Reshaping a nanobody around a helical asparagine

An asparagine on a helix of immunity protein 53, from a Pseudomonadota polymorphic toxin system, lies where two loops of the starting nanobody meet their target. All structures and binding outcomes here come from computation, not experiment.

Target: MNDLIEALQDWYARQCNDTWEHSFGVEISNIDNPGWKIKITGASKRSILNTRIDRNETDWININADDTSFNAYGGPPNLQELLEAAVNWVHTAKNPDE

Starting nanobody: QVQLVESGGGLVQAGDSLRLSCAASGLTSSIKVMGWFRQAPGREREFVASILGGDITFYGTDSVKGRFAISRDNAKNTMYLQMNSLKPEDTAVYYCAANRGYYLDLNADYWGQGTQVTVSS

The two are predicted to dock like this:
């Protein structure tokens, strides 16, 4: 079973080239709603995601991603789930180049 | 240890809808992500959509955005792809894929045999 932390770390490390990391990266923080936020910028040709799931007042996620950026929010118990989505987004096969 | 069987393909006219199904059997509790790829003649197999767990959905290029919807019925171990407003460029063999890891690529653990979708103008 792949470690979510290792998968995210490996992706970040592969992006670093003395230029990219000055503007882009991975941010994980808490929000005052309460909950979690994961923001990833600086990717390319990623899948598009617009997911809102409201299971109850503390268990919810709201994820919006385009081909370059990923913005995920969730309640206090949702960190694992947000990390799974982030790892999926950074590692799923790229959309075809034309 | 997991077998995937697609169904629901066929010949339709532009503007029509189709619903593809992918039934999973075997050790399905190990599957974290399922999804759809497609391959048109002379082209590389491309990502269409995936569903992580039962409810987090990812979509590929602009050509499928807003027209296709992926879903999963975990009780039936069946994944669906609702394809609306079909276009001739959607013509392809559609493949179901599943993985024990958290993402899909062309090295996914399990693949179906494919179902043909043909959209005439």

Numbering is sequential along each chain, rather than by an antibody scheme. The asparagine is the target's Asn88. The binder's CDR2 lies between its helix and the strand residues Leu49 and Ile53, while CDR3 reaches Leu4, Val87 and His91. Each round alters the parent sequence, the best design so far.

Round 1 introduces F58Y in CDR2 and Y103W in CDR3, and the variant is predicted to associate far more readily than the parent sequence. Tyr58 keeps most of phenylalanine's contacts and adds a hydrogen bond to the target's Ala85 backbone. The larger Trp103 retains the target's Val87, Asn88 and His91 while reaching Ala7 and Thr92. Either change could be responsible, and both carry forward.

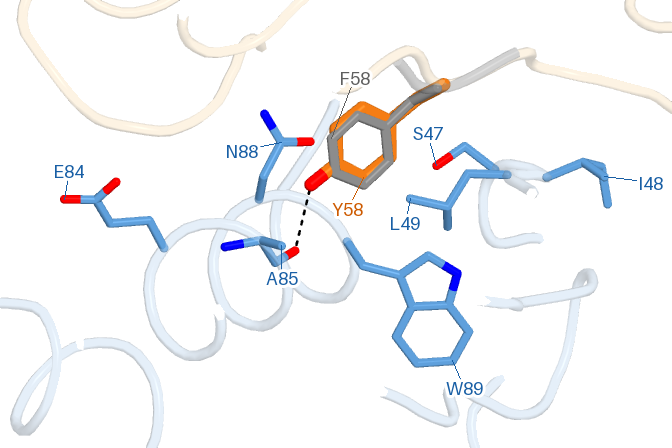
F58Y near target Ala85, Asn88 and Trp89, with the old side chain gray, the new one orange and the target blue. Here and below, any dashes link polar atoms that lie close in one sampled model; a bond that most other predictions lack is treated as absent in the text.

In round 2, the computed effect of T57Y, Y58L and W103N is detrimental. Position 57 only grazes the target either way, and Leu58 gives up the hydrogen bond but reaches target Thr92. Asn103 keeps only His91 of tryptophan's partners, a likely cost of losing the broad ring. The parent sequence stands.

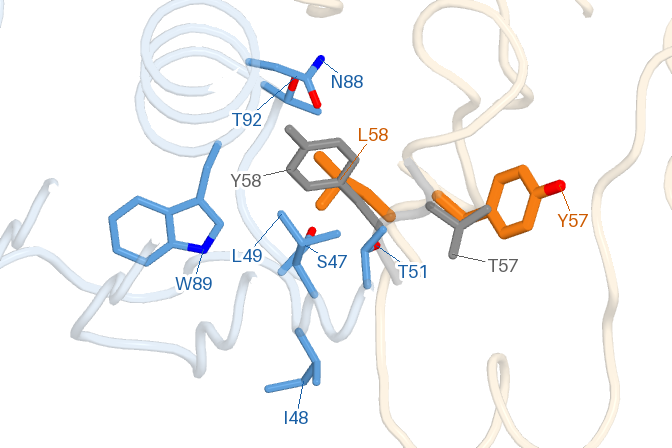
Y58L and T57Y near target Ser47, Leu49 and Trp89.

Once round 3 introduces L52M and L104Y, the nanobody becomes a weaker predicted binder. Met52 adds contact with target Asn88, but Tyr104 loses leucine's backbone hydrogen bond to target Ala93, and binder Tyr102 loses its bond to Asn88. Bulk at 104 may displace CDR3. Neither change is kept.

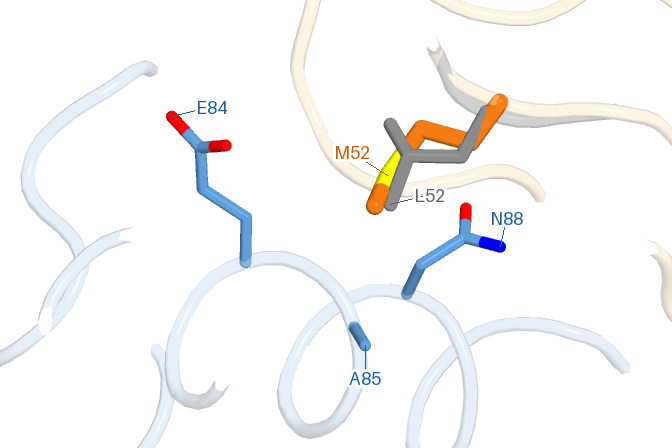
L52M beside target Glu84, Ala85 and Asn88.

Round 4 pairs T57Q with Y58L, and the model indicates an affinity gain. Gln57 hardly meets the target. Leu58 again trades the Ala85 bond for target Thr92, and binder Leu52 reaches Asn88, although binder Asp55 loses its salt bridge to Arg55. Both changes carry forward, suggesting that leucine was not the main problem in round 2.

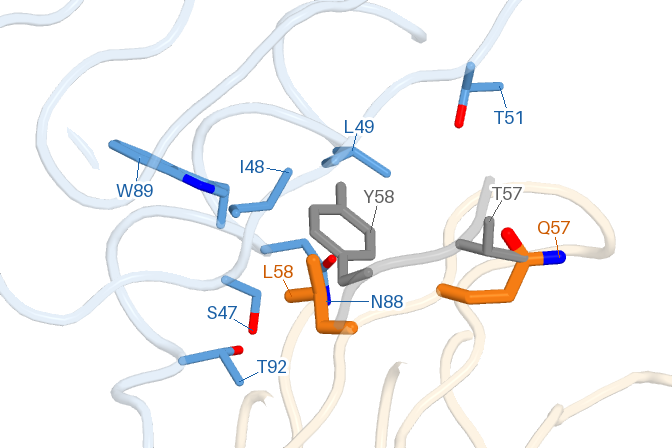
Y58L and T57Q near target Leu49, Asn88 and Thr92.

With L52I and D109V in round 5, affinity declines in silico. Ile52 keeps target Asn88 but loses Glu84, perhaps because its earlier branching shortens its reach. Position 109 in CDR3 makes no lasting contact before or after. Both changes are dropped.

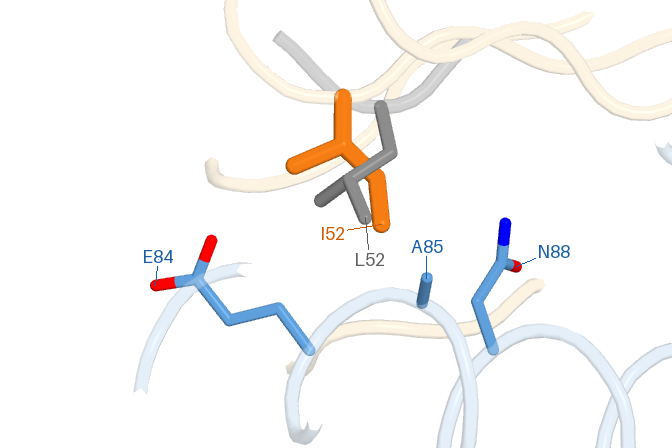
L52I beside target Glu84, Ala85 and Asn88.

With G101L and W103H in round 6, the nanobody is expected to bind worse. Leu101 loses glycine's faint contact with the target's N-terminus. The smaller His103 touches target Asn88, His91 and Thr92 but leaves the nonpolar Ala7 and Val87, which may explain the decline. The parent sequence remains.

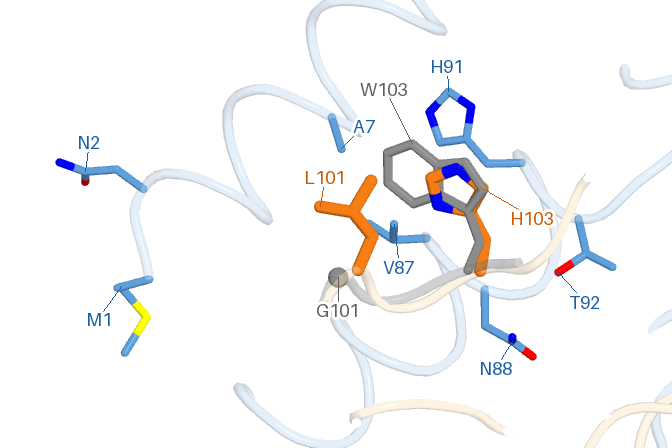
W103H and G101L near target Met1, Ala7, Val87 and His91.

The round 7 variant, L52N, L58F and Y102D, is predicted to associate far less readily and is discarded. It cannot be placed reliably on the target, so its contacts are unknown. Polar groups replace two side chains that lay against target Glu84, and Asp102 might repel that acid.

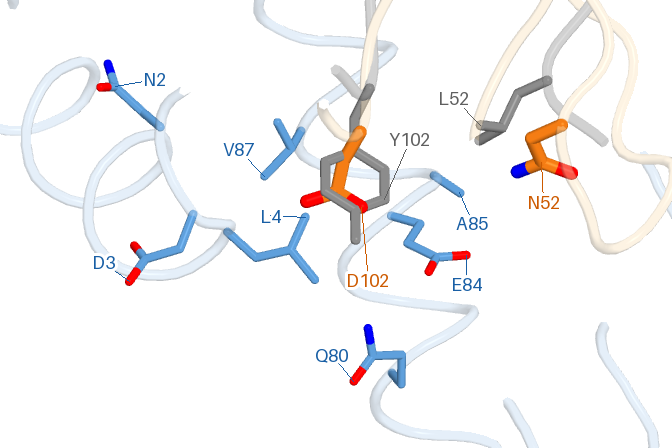
Y102D and L52N with target Leu4, Glu84 and Val87.

In round 8, the computed effect of D55I, Y59L and G101R is favorable. Ile55 touches target Ile53 as aspartate did, plausibly a better nonpolar match. Leu59 pairs its backbone with target Ile48, replacing tyrosine's bond to Ser47, while Arg101 finds no stable partner. Binder Trp103 also regains Asn88 and Thr92. All three carry forward, their individual contributions unresolved.

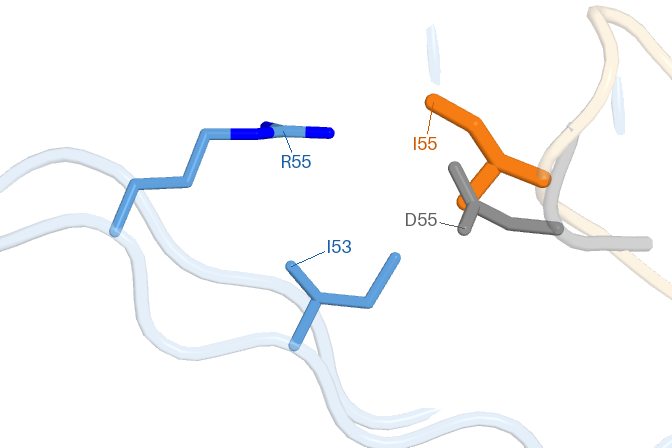
D55I beside target Ile53 and Arg55.

Once round 9 introduces V33S and W103M, the nanobody becomes a much weaker predicted binder, with no dependable bound arrangement. Val33 in CDR1 only brushed target Asn88, so losing tryptophan's broad surface is the likelier cause. Neither change is retained.

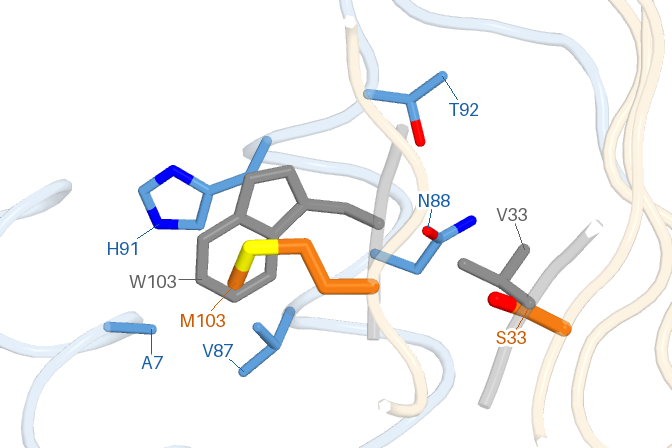
W103M and V33S with target Ala7, Val87, Asn88 and His91.

Round 10 combines L58F and D105E, and the model points to a large affinity loss. Phe58 gains target Ala85, Asn88 and Trp89 but loses Thr92, and binder Leu52 shifts from Asn88 to Ala85. Position 105 in CDR3 stays peripheral. The contacts do not clearly explain so large a drop, and the pair is set aside.

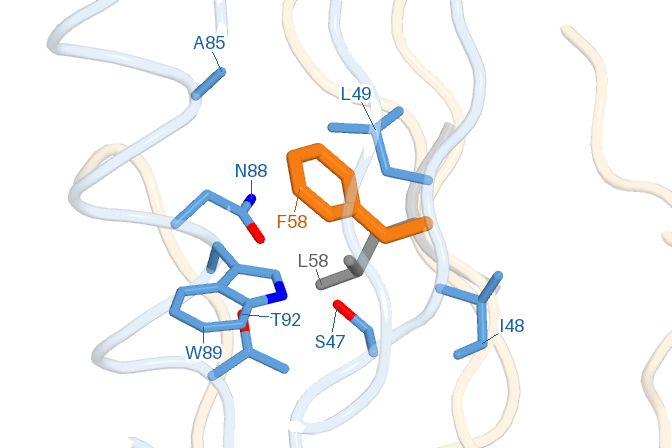
L58F among target Leu49, Ala85, Trp89 and Thr92.

With V33Q and W103Y in round 11, computed affinity falls sharply. Gln33 gains a hydrogen bond to target Asn88, but binder Tyr102 loses its own, possibly through competition. Tyr103 falls short of target Ala7. The parent sequence stays.

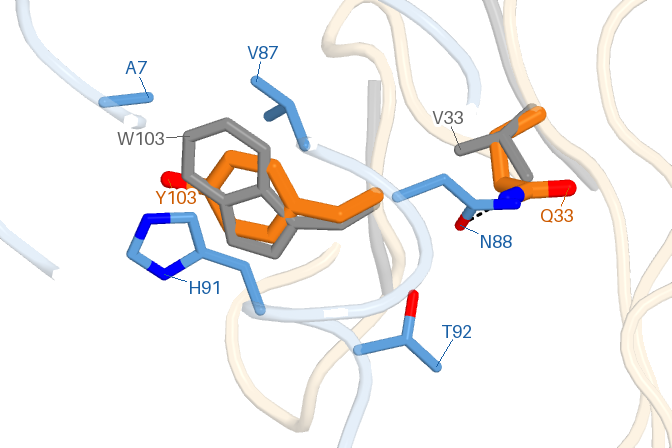
W103Y and V33Q near target Ala7, Asn88 and His91.

With I56V, L59Y and W103Y in round 12, the nanobody is expected to bind worse. The shorter Val56 loses target Ile61, and Tyr59 bonds to target Ser47 instead of Ile48. Tyr103 holds only Val87 and His91 on the target. Reduced nonpolar coverage may be the cause, and the changes are dropped.

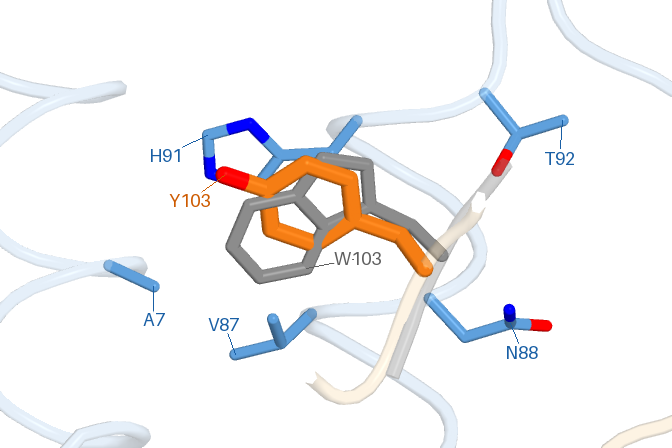
W103Y near target Ala7, Val87 and His91.

The round 13 variant, L58E, L59I and L104E, is predicted to associate far less readily and is not kept. No trustworthy complex emerges. Burying a charge where binder Leu58 met target Leu49 would probably be costly, and the other changes affect residues that made backbone bonds to the target.

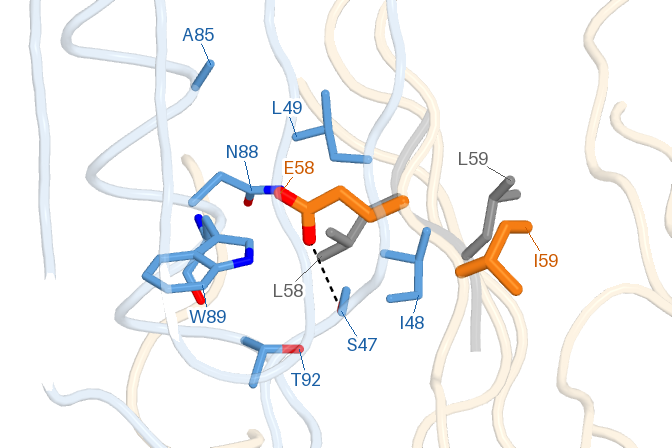
L58E and L59I with target Ser47, Ile48 and Leu49.

In round 14, the computed effect of S50T, L58F and Y102D is strongly detrimental. Position 50 in CDR2 still only skims target Asn88, and Phe58 again forfeits Thr92. Asp102 keeps the backbone bond to Asn88 but loses target Glu84 and Val87, suggesting that the tyrosine ring matters too. The parent sequence holds.

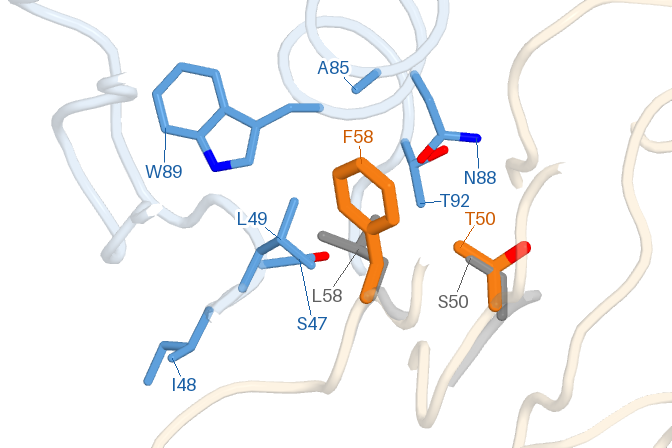
L58F and S50T near target Ala85, Asn88 and Thr92.

Once round 15 introduces S50D, I56V and D105Y, the nanobody becomes a much weaker predicted binder. Asp50 gains hydrogen bonds to target Asn88 and Thr92, but these may not repay the cost of stripping water from its charge. Val56 swaps target Ile61 for Thr51, and Tyr105 makes only glancing contacts. All are discarded.

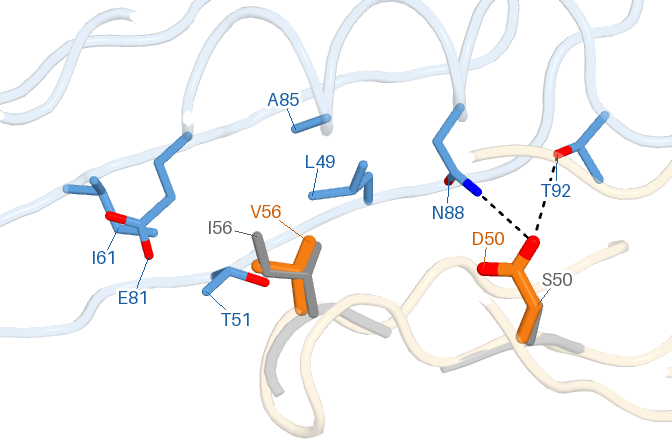
I56V and S50D near target Leu49, Ile61, Asn88 and Thr92.

Round 16 brings I55V and L104W, and the model indicates a large affinity loss. Val55 still meets target Ile53. Trp104 rests against target Thr92 but loses leucine's backbone bonds to Thr92 and Ala93, echoing Tyr104, and binder Trp103 loses Thr92. A ring here seems to disturb the loop, and neither change is kept.

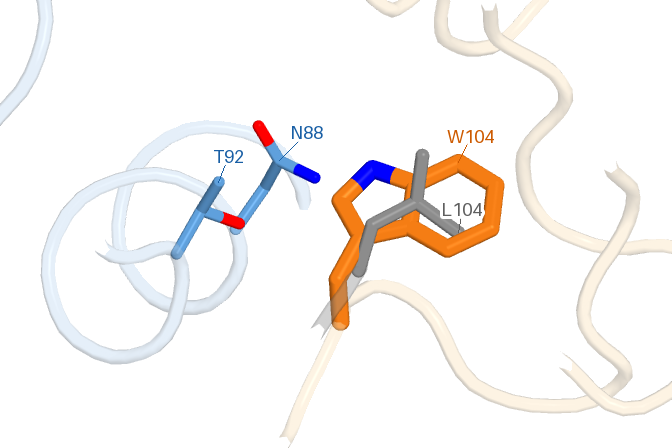
L104W beside target Asn88 and Thr92.

With V33I, L52V and Y102K in round 17, affinity declines steeply in silico. Ile33 remains marginal, and Val52, like Ile52, loses target Glu84. Lys102 forms a salt bridge with Glu84 and reaches Met1, but gives up the target's Leu4 and Val87, apparently a poor exchange. The parent sequence is retained.

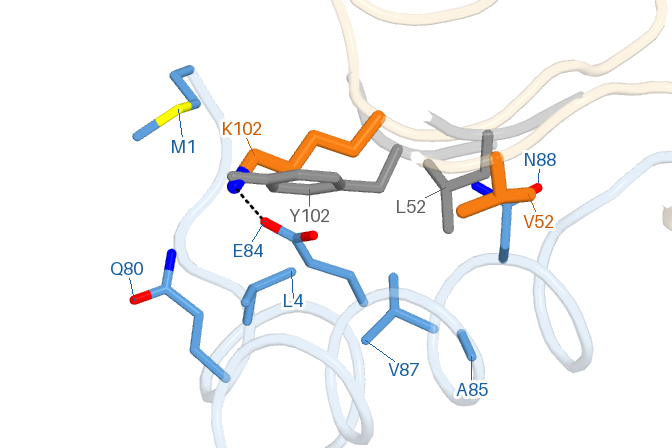
Y102K and L52V near target Leu4, Glu84 and Val87.

The best design is therefore the round 8 variant, carrying D55I, T57Q, F58L, Y59L, G101R and Y103W. It has a confidently modelled interface and is predicted to bind far better than the starting nanobody.

Final nanobody: QVQLVESGGGLVQAGDSLRLSCAASGLTSSIKVMGWFRQAPGREREFVASILGGIIQLLGTDSVKGRFAISRDNAKNTMYLQMNSLKPEDTAVYYCAANRRYWLDLNADYWGQGTQVTVSS

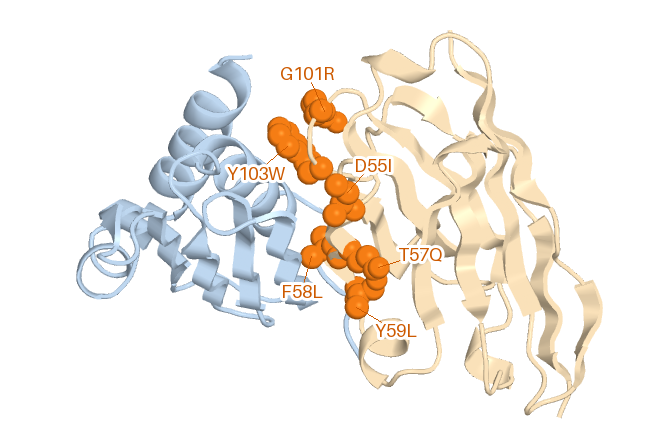
The final complex, with the target pale blue, the binder pale orange and side chains that differ from the start as orange spheres.

For this target, the predictions favor nonpolar coverage around Asn88, edged by backbone hydrogen bonds, although every change was tested in combination. In CDR3, they favor tryptophan at 103, spanning the target from Ala7 to Thr92, tyrosine at 102 over target Leu4 and Val87, and leucine at 104, whose backbone bonds to Thr92 and Ala93. In CDR2, they favor leucine at 52 against target Glu84 and Asn88, isoleucines at 55 and 56 against Ile53, Leu49 and Ile61, leucine at 58 between Leu49 and Thr92, and a backbone bond from 59 to Ile48. The binder's framework residues Phe37, Glu46 and Phe47 cover the target loop from Thr92 to Pro96.

The predictions disfavor designs with smaller side chains at 56 or 103, early branching at 52, a return to phenylalanine at 58, rings at 104, or charges at 50, 58 or 102. An added hydrogen bond or salt bridge is no assurance of better predicted binding, particularly when nonpolar contact or a backbone bond is lost alongside it.